Student: The target is a DUF1232 domain-containing protein from the Bacteroidota/Chlorobiota group: MGNYGRSEKDRQLTVDELTQGIAPEDEDEILDLVDRKLAERRRKHPIRTLLSDVGLLTRMVRDRTFSLAWSSRAVILGALLYFVLPTDATPDFLPVIGYLDDTVVLGIVIRRLSAEIDNYRLHLARR

The starting minibinder is: SRPERRLRFFRAFRDPILAKLAKNGDGDIDVARLFVRIIRRLAKDSSGELQRAVDEFERALRRR

Here is the predicted structure of the unmutated complex.
């Protein structure tokens, strides 16, 4: 069974640190880098859940007609930055492990922001 | 402690970033520069050790 609790805690702490270092002026650059990384991931090793989560979070941040508090926006950007950054969980001989790590991180953030995501779905339905 | 956690956090991304730059060249320099900008904001309230580590990393990026 291992140390899933501690590993998830370390991932949450990493996202929290990234979130604290992000400012509003970083948003567009992070999103541009996400687009590049996402295109690469779609070509090489598409993990359907990961691609869906990244796409959803990107759309939420980019939709200027959707009201999203900075605290939530910063967490989303922190998770997206984590997805962009190379990680130690991806040793040279096991690149697939890094894709699974990103999937877990995005899943954590999706669960953390479930209310905001529900609101976004209602927002889309009103269009 | 928070300063020790931030130093460990910085180091966990530094080496993979440098390895990817060596492999891919300037295509990934934007990622490295953004990471430096993020970490410098965190380093403002942190130990001088983190600030010096970030300075060293930034100098390594310039030598490219």
């Amino acid at each position: 069974m291992g140390n899933y609790g501690r590993s998830e805690k370390d991932r949450q702490l990493t996202v929290d640190e990234l979130t604290q270092g992000i400012a509003p002026e970083d948003e567009d650059e992070i999103l541009d880098l996400v687009d590049r990384k996402l295109a690469e991931r779609r070509r090489k090793h598409p993990i359907r859940t990961l691609l869906s989560d990244v796409g959803l979070l990107t759309r939420m941040v980019r939709d200027r007609t959707f009201s999203l508090a900075w605290s939530s926006r910063a967490v989303i950007l922190g998770a997206l930055l984590y997805f962009v950054l190379p990680t130690d969980a991806t040793p040279d001989f096991l690149p697939v492990i890094g894709y699974l790590d990103d999937t877990v991180v995005l899943g954590i953030v999706i669960r953390r922001l479930s209310a905001e995501i529900d609101n976004y779905r209602l927002h889309l339905a009103r269009r | 402690s928070r300063p020790e956690r931030r130093l460990r956090f910085f180091r966990a991304f530094r080496d993979p970033i440098l390895a990817k730059l060596a492999k891919n060249g300037d295509g990934d320099i934007d990622v490295a520069r953004l990471f430096v900008r993020i970490i410098r904001r965190l380093a403002k309230d942190s130990s001088g050790e983190l600030q010096r580590a970030v300075d060293e990393f930034e100098r390594a990026l310039r030598r490219r």

Tutor: All the structures and binding outcomes here come from prediction, not measurement.

Student: In the first trial, do the binder mutations P16N and D30R improve binding, or are they a liability?

Tutor: They are a large predicted liability. In the binder's first helix, P16 rests against the target's P86, T87 and D88 loop, which N16 only grazes. On the second helix, R30 gains salt bridges to target E29 and D32, but binder F9 and F13 lose packing. The starting sequence remains the working design.

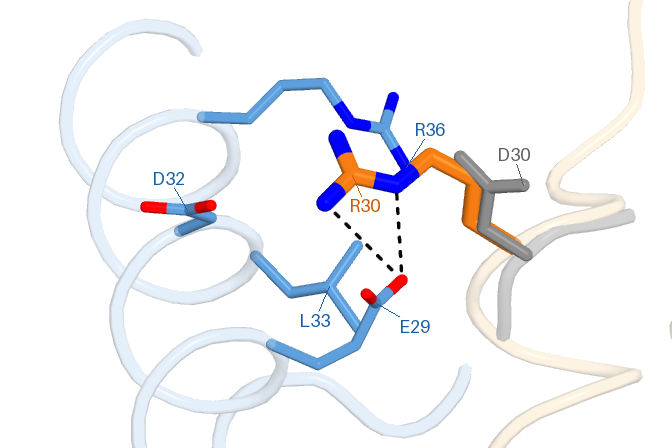
D30R near target E29, D32, L33 and R36, with the old side chain gray, the new one orange and target residues blue. These views use one predicted model apiece and draw its polar contacts as dashes; some don't hold up in repeat predictions, and the text doesn't count them.

Student: State whether D30M with R37Y is favourable or unfavourable.

Tutor: Strongly unfavourable in the prediction, with no reliable binding pose. D30 makes little contact, but R37, on the second helix, pairs with the target's acidic D26 and E29. Uncharged tyrosine cannot form those salt bridges, a plausible cause.

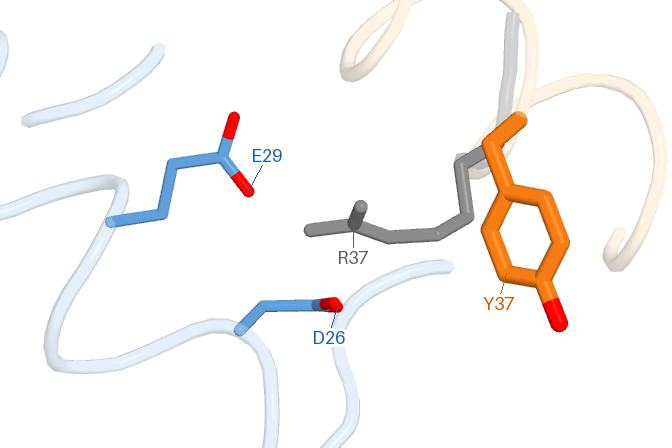
R37Y laid onto the earlier pose, beside target D26 and E29.

Student: Does D30R with L42V outperform the working design?

Tutor: No, predicted performance is on par. R30 again bridges to target E29 and D32, though near the like-charged R36. On the second helix, shortening L42 to valine loosens its contact with target E17, Q20 and G21. The effects may cancel, or both be small.

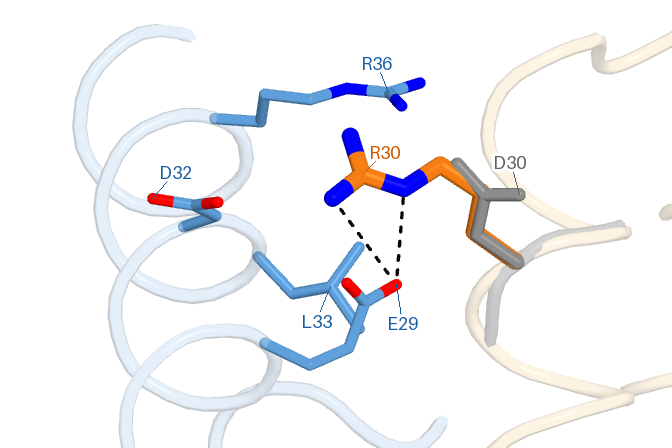
D30R among target E29, D32, L33 and R36.

Student: Do A12G and G27E help or hurt?

Tutor: Neither; they are predicted to be neutral. Position 12 in the first helix only brushes the target loop around D88, and position 27 in the binder's loop only brushes target R36, before and after. Both seem peripheral.

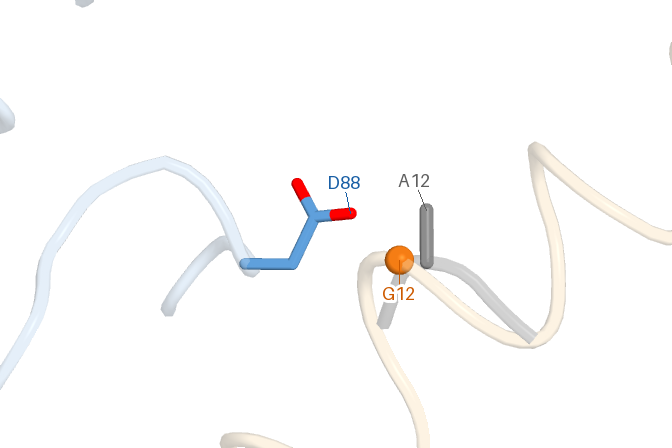
A12G near target D88.

Student: Is P16F with I38T favourable or unfavourable?

Tutor: Very unfavourable as modelled; the complex has no dependable pose. Phenylalanine may crowd the target loop that P16 touches. Smaller, polar threonine probably suits target G21 and L81 less than I38, which meets them from the second helix.

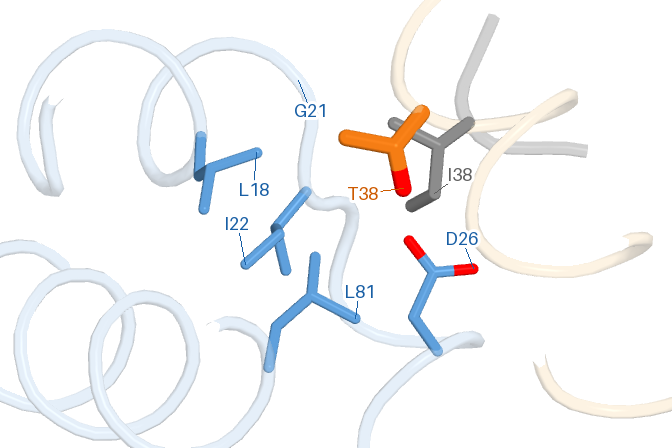
I38T near target L18, G21, I22, D26 and L81.

Student: Does G27L with F35T beat the working design?

Tutor: No, it is predicted to fall far short, without a convincing pose. F35, on the second helix, lies against target L85, and threonine offers much less hydrophobic surface. Replacing the flexible loop glycine could also contribute.

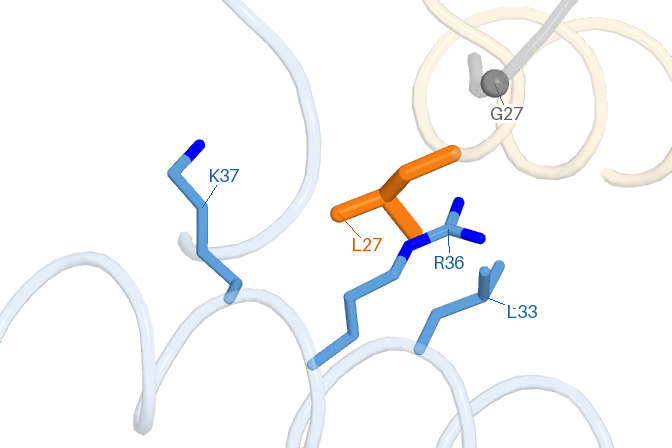
G27L laid onto the earlier pose, near target L33, R36 and K37.

Student: Are R6Y and L34F an improvement or a liability?

Tutor: A predicted liability. In the first helix, Y6 keeps arginine's hydrogen bond to target Q20 but loses the salt bridge to E17. In the second, F34 adds target L33 to leucine's contacts with D26, E29, I30 and L81. Binder F13, V31 and I38 lose packing, perhaps displaced by the ring.

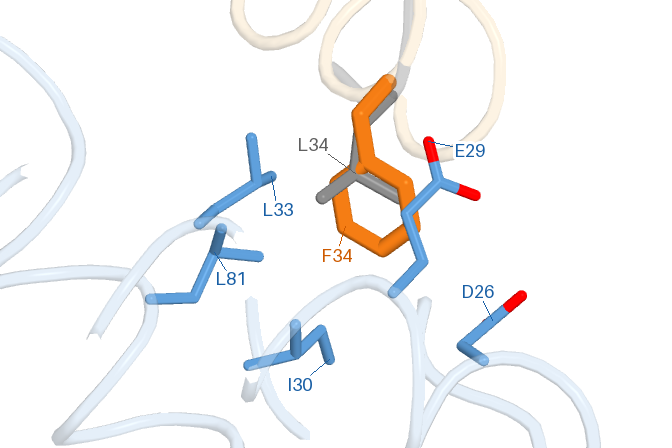
L34F against target D26, E29, I30, L33 and L81.

Student: State whether R6L with F35A is favourable.

Tutor: It is computed to be highly unfavourable, and no clear pose emerges. Leucine cannot pair with target E17, and alanine removes the ring that covers target L85. Either loss could be responsible.

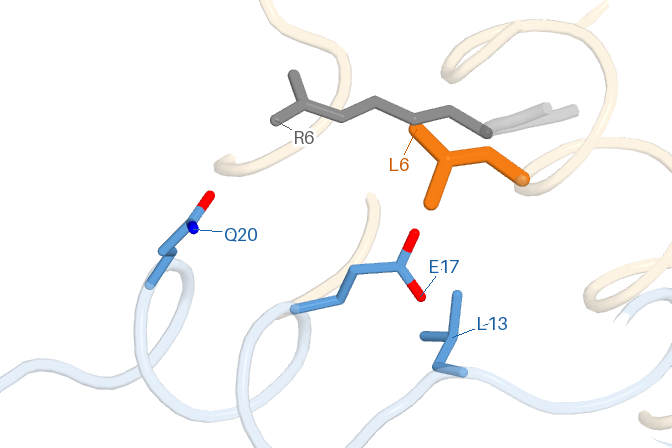
R6L near target L13, E17 and Q20.

Student: Does the P16K, F35L variant outperform the working design?

Tutor: No, its predicted binding is far worse. K16 trades proline's loop contacts for target A89. L35 loses target L85 and barely reaches L18, while binder F9 comes away from target T14, E17 and L18. Hydrophobicity alone may be insufficient at 35.

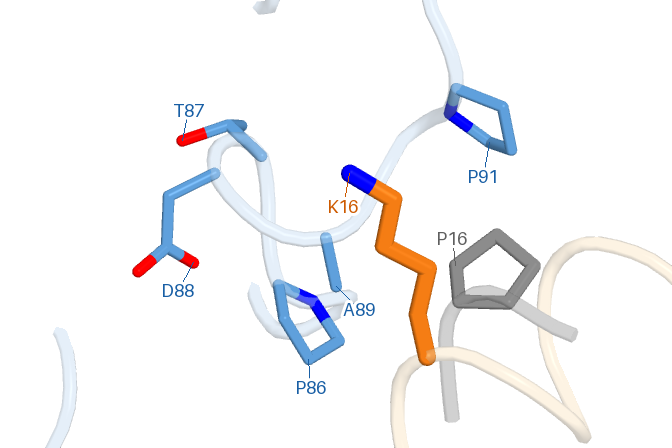
P16K beside target P86, T87, D88, A89 and P91.

Student: Do R5V and I38L help or hurt?

Tutor: Neither, by the prediction. In the first helix, R5 touches target L13 and pairs with E17, whereas V5 makes no lasting contact. L38 keeps target G21 and L81 and adds I22. Arginine at 5 therefore seems dispensable.

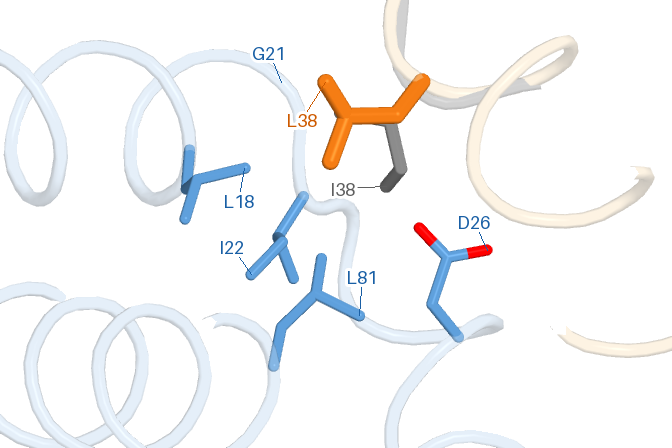
I38L near target L18, G21, I22, D26 and L81.

Student: Is F9M with P16N favourable or unfavourable?

Tutor: Favourable in the prediction, and this becomes the working design. Flexible M9, in the first helix, keeps phenylalanine's contacts with target T14, E17 and L18 and adds Y4. N16's amide hydrogen-bonds to the backbone of target P86 and T87, which proline cannot do. P16N fares badly alongside D30R, so its value seems to depend on context.

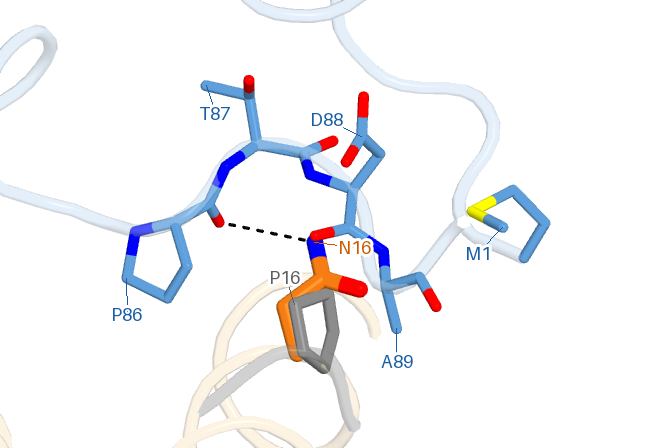
P16N beside target P86, T87, D88 and A89.

Student: Does adding F13W and R37Y outperform that design?

Tutor: No, it is predicted to do far worse, with no trustworthy pose. F13, in the first helix, fits against target T14, Y82 and L85, where tryptophan may be too bulky. R37Y again removes the charge facing target D26 and E29.

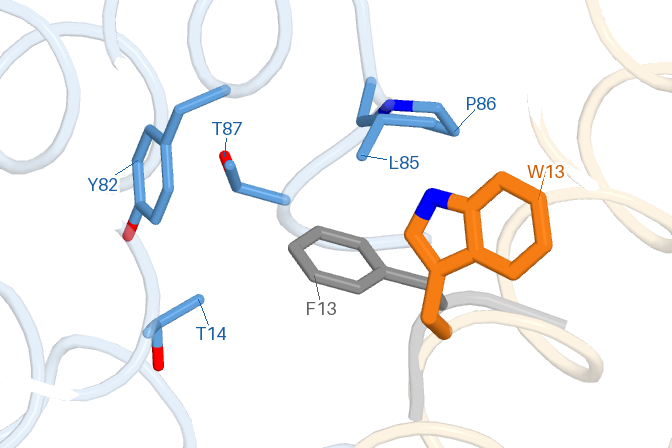
F13W laid onto the earlier pose, near target T14, Y82 and L85.

Student: Are R8F and R37Y an improvement or a liability?

Tutor: A severe predicted liability, again without a settled pose. R8, in the first helix, only skims target Y4. Three different pairings with R37Y now fare this way, which points to the lost salt bridges, though R37Y never appears alone.

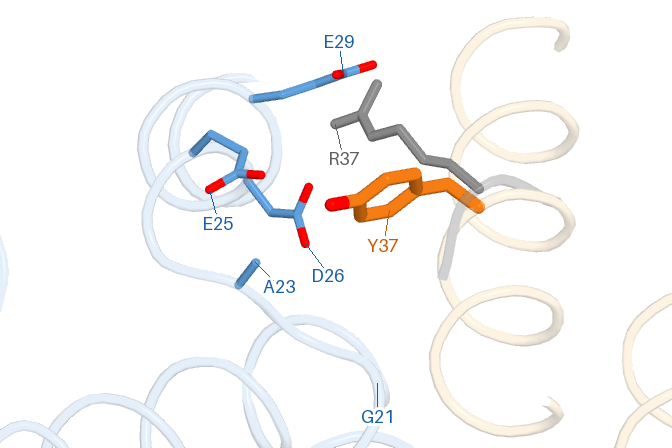
R37Y laid onto the earlier pose, near target E25, D26 and E29.

Student: State whether R5F with I17L is favourable.

Tutor: It is predicted to be favourable, and both mutations join the working design. Where R5 packs only against target L13, the broad F5 ring covers D10, L13, T14 and E17. Binder R2 also gains contact with E17. L17, in the first helix, keeps isoleucine's contact with target P86. F5 looks the likelier contributor, but the two are not separated.

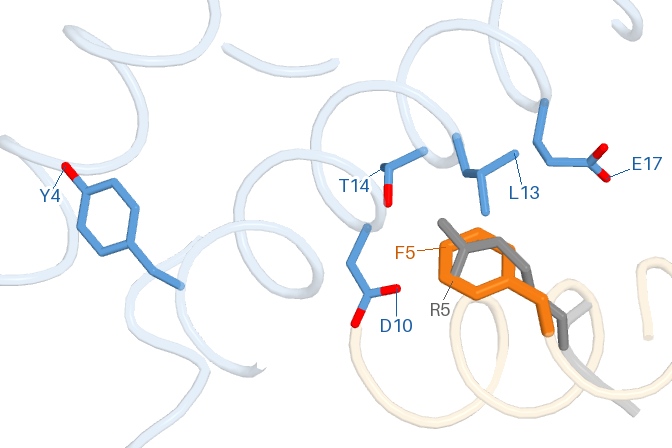
R5F near target D10, L13, T14 and E17.

Student: Does R6K with L34Q beat the working design?

Tutor: No, it falls far behind in the prediction, and its pose is uncertain. Lysine keeps the charge facing target E17, though with a different shape. Polar glutamine probably suits target I30 less than L34 does.

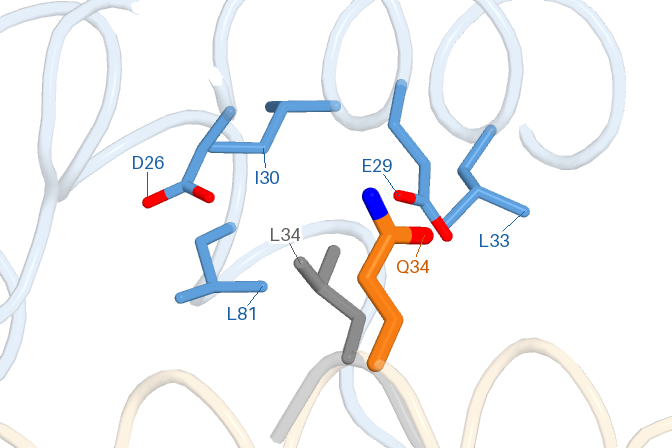
L34Q laid onto the earlier pose, near target E29, I30 and L33.

Student: Do R6F and R41N help or hurt?

Tutor: They badly hurt predicted binding. F6 touches target E17 without a salt bridge. On the second helix, N41 keeps arginine's hydrogen bond to the target G21 backbone but loses the salt bridges to E25 and D26. The binder shifts and F5 loses most of its packing, suggesting these charges help position it.

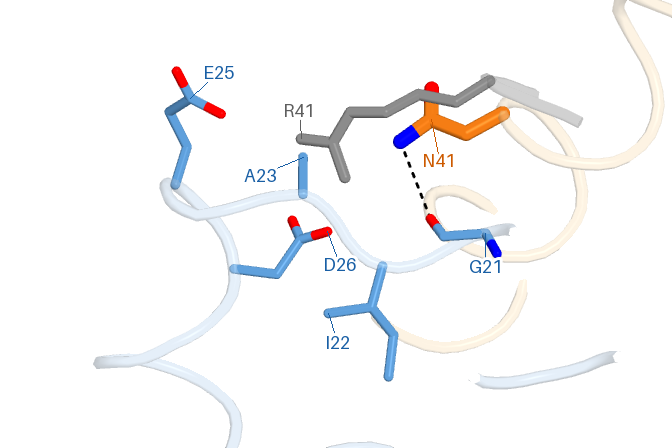
R41N near target G21, E25 and D26.

Student: Is I38V with L42V favourable or unfavourable?

Tutor: Neither; the model rates it neutral. V38 keeps target G21, I22 and L81 and adds L18, while V42 keeps Q20 but loses E17 and G21. Binder L34, F35 and R41 gain packing, possibly compensating.

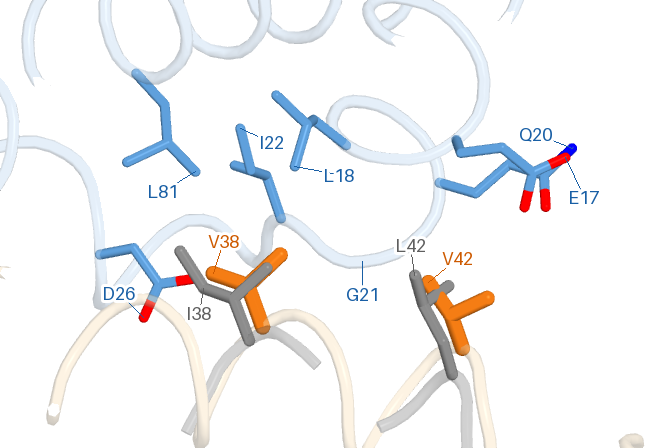
I38V and L42V near target E17, L18, Q20, G21, I22 and L81.

Student: Does R2K with F13M outperform the working design?

Tutor: No, they are predicted to be level. At the start of the first helix, K2 loses arginine's salt bridge to target E17. M13 keeps target L85 but exchanges T14 and Y82 for Y4. Binder F5, M9 and A12 also meet Y4, which may offset the losses.

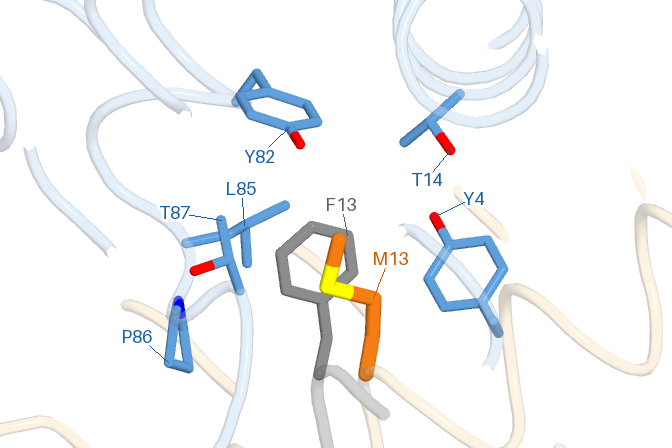
F13M near target Y4, T14, Y82 and L85.

Student: Which design is best overall?

Tutor: The one carrying R5F, F9M, P16N and I17L, predicted to bind far better than the start: SRPEFRLRMFRAFRDNLLAKLAKNGDGDIDVARLFVRIIRRLAKDSSGELQRAVDEFERALRRR

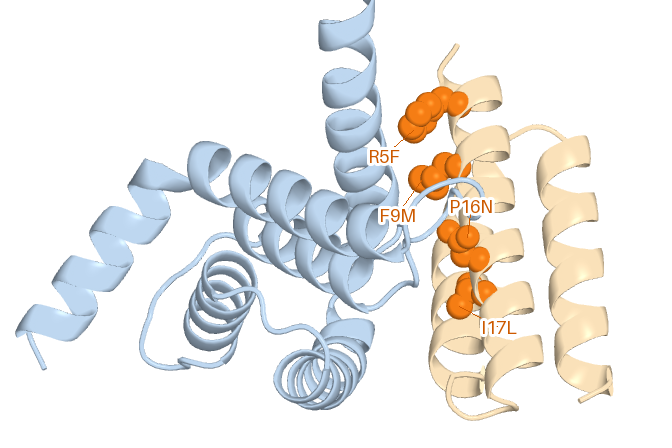
The final complex, with the target pale blue, the binder pale orange and side chains that differ from the start as orange spheres.

Student: What does this target want from a binder?

Tutor: The predictions favor hydrophobic packing flanked by positive charges. On the first helix, they favor phenylalanine at 5 and methionine at 9 against the target helix around T14, and phenylalanine or methionine at 13 against L85. Asparagine at 16 can bond to the target's P86 backbone, with leucine at 17 packing alongside.

On the second helix, they favor leucine at 34 against target I30, phenylalanine at 35 against L85, and isoleucine, leucine or valine at 38 against L81. Arginines at 6, 37 and 41 suit the target's acidic E17, E25, D26 and E29. Binder positions 2, 12 and 42 appear more tolerant.

The predictions argue against replacing those three arginines, shrinking F35, putting polar residues at 34 or 38, or adding bulk at 13, 16 or 34. Because the mutations all come in pairs, each single-position preference remains an inference.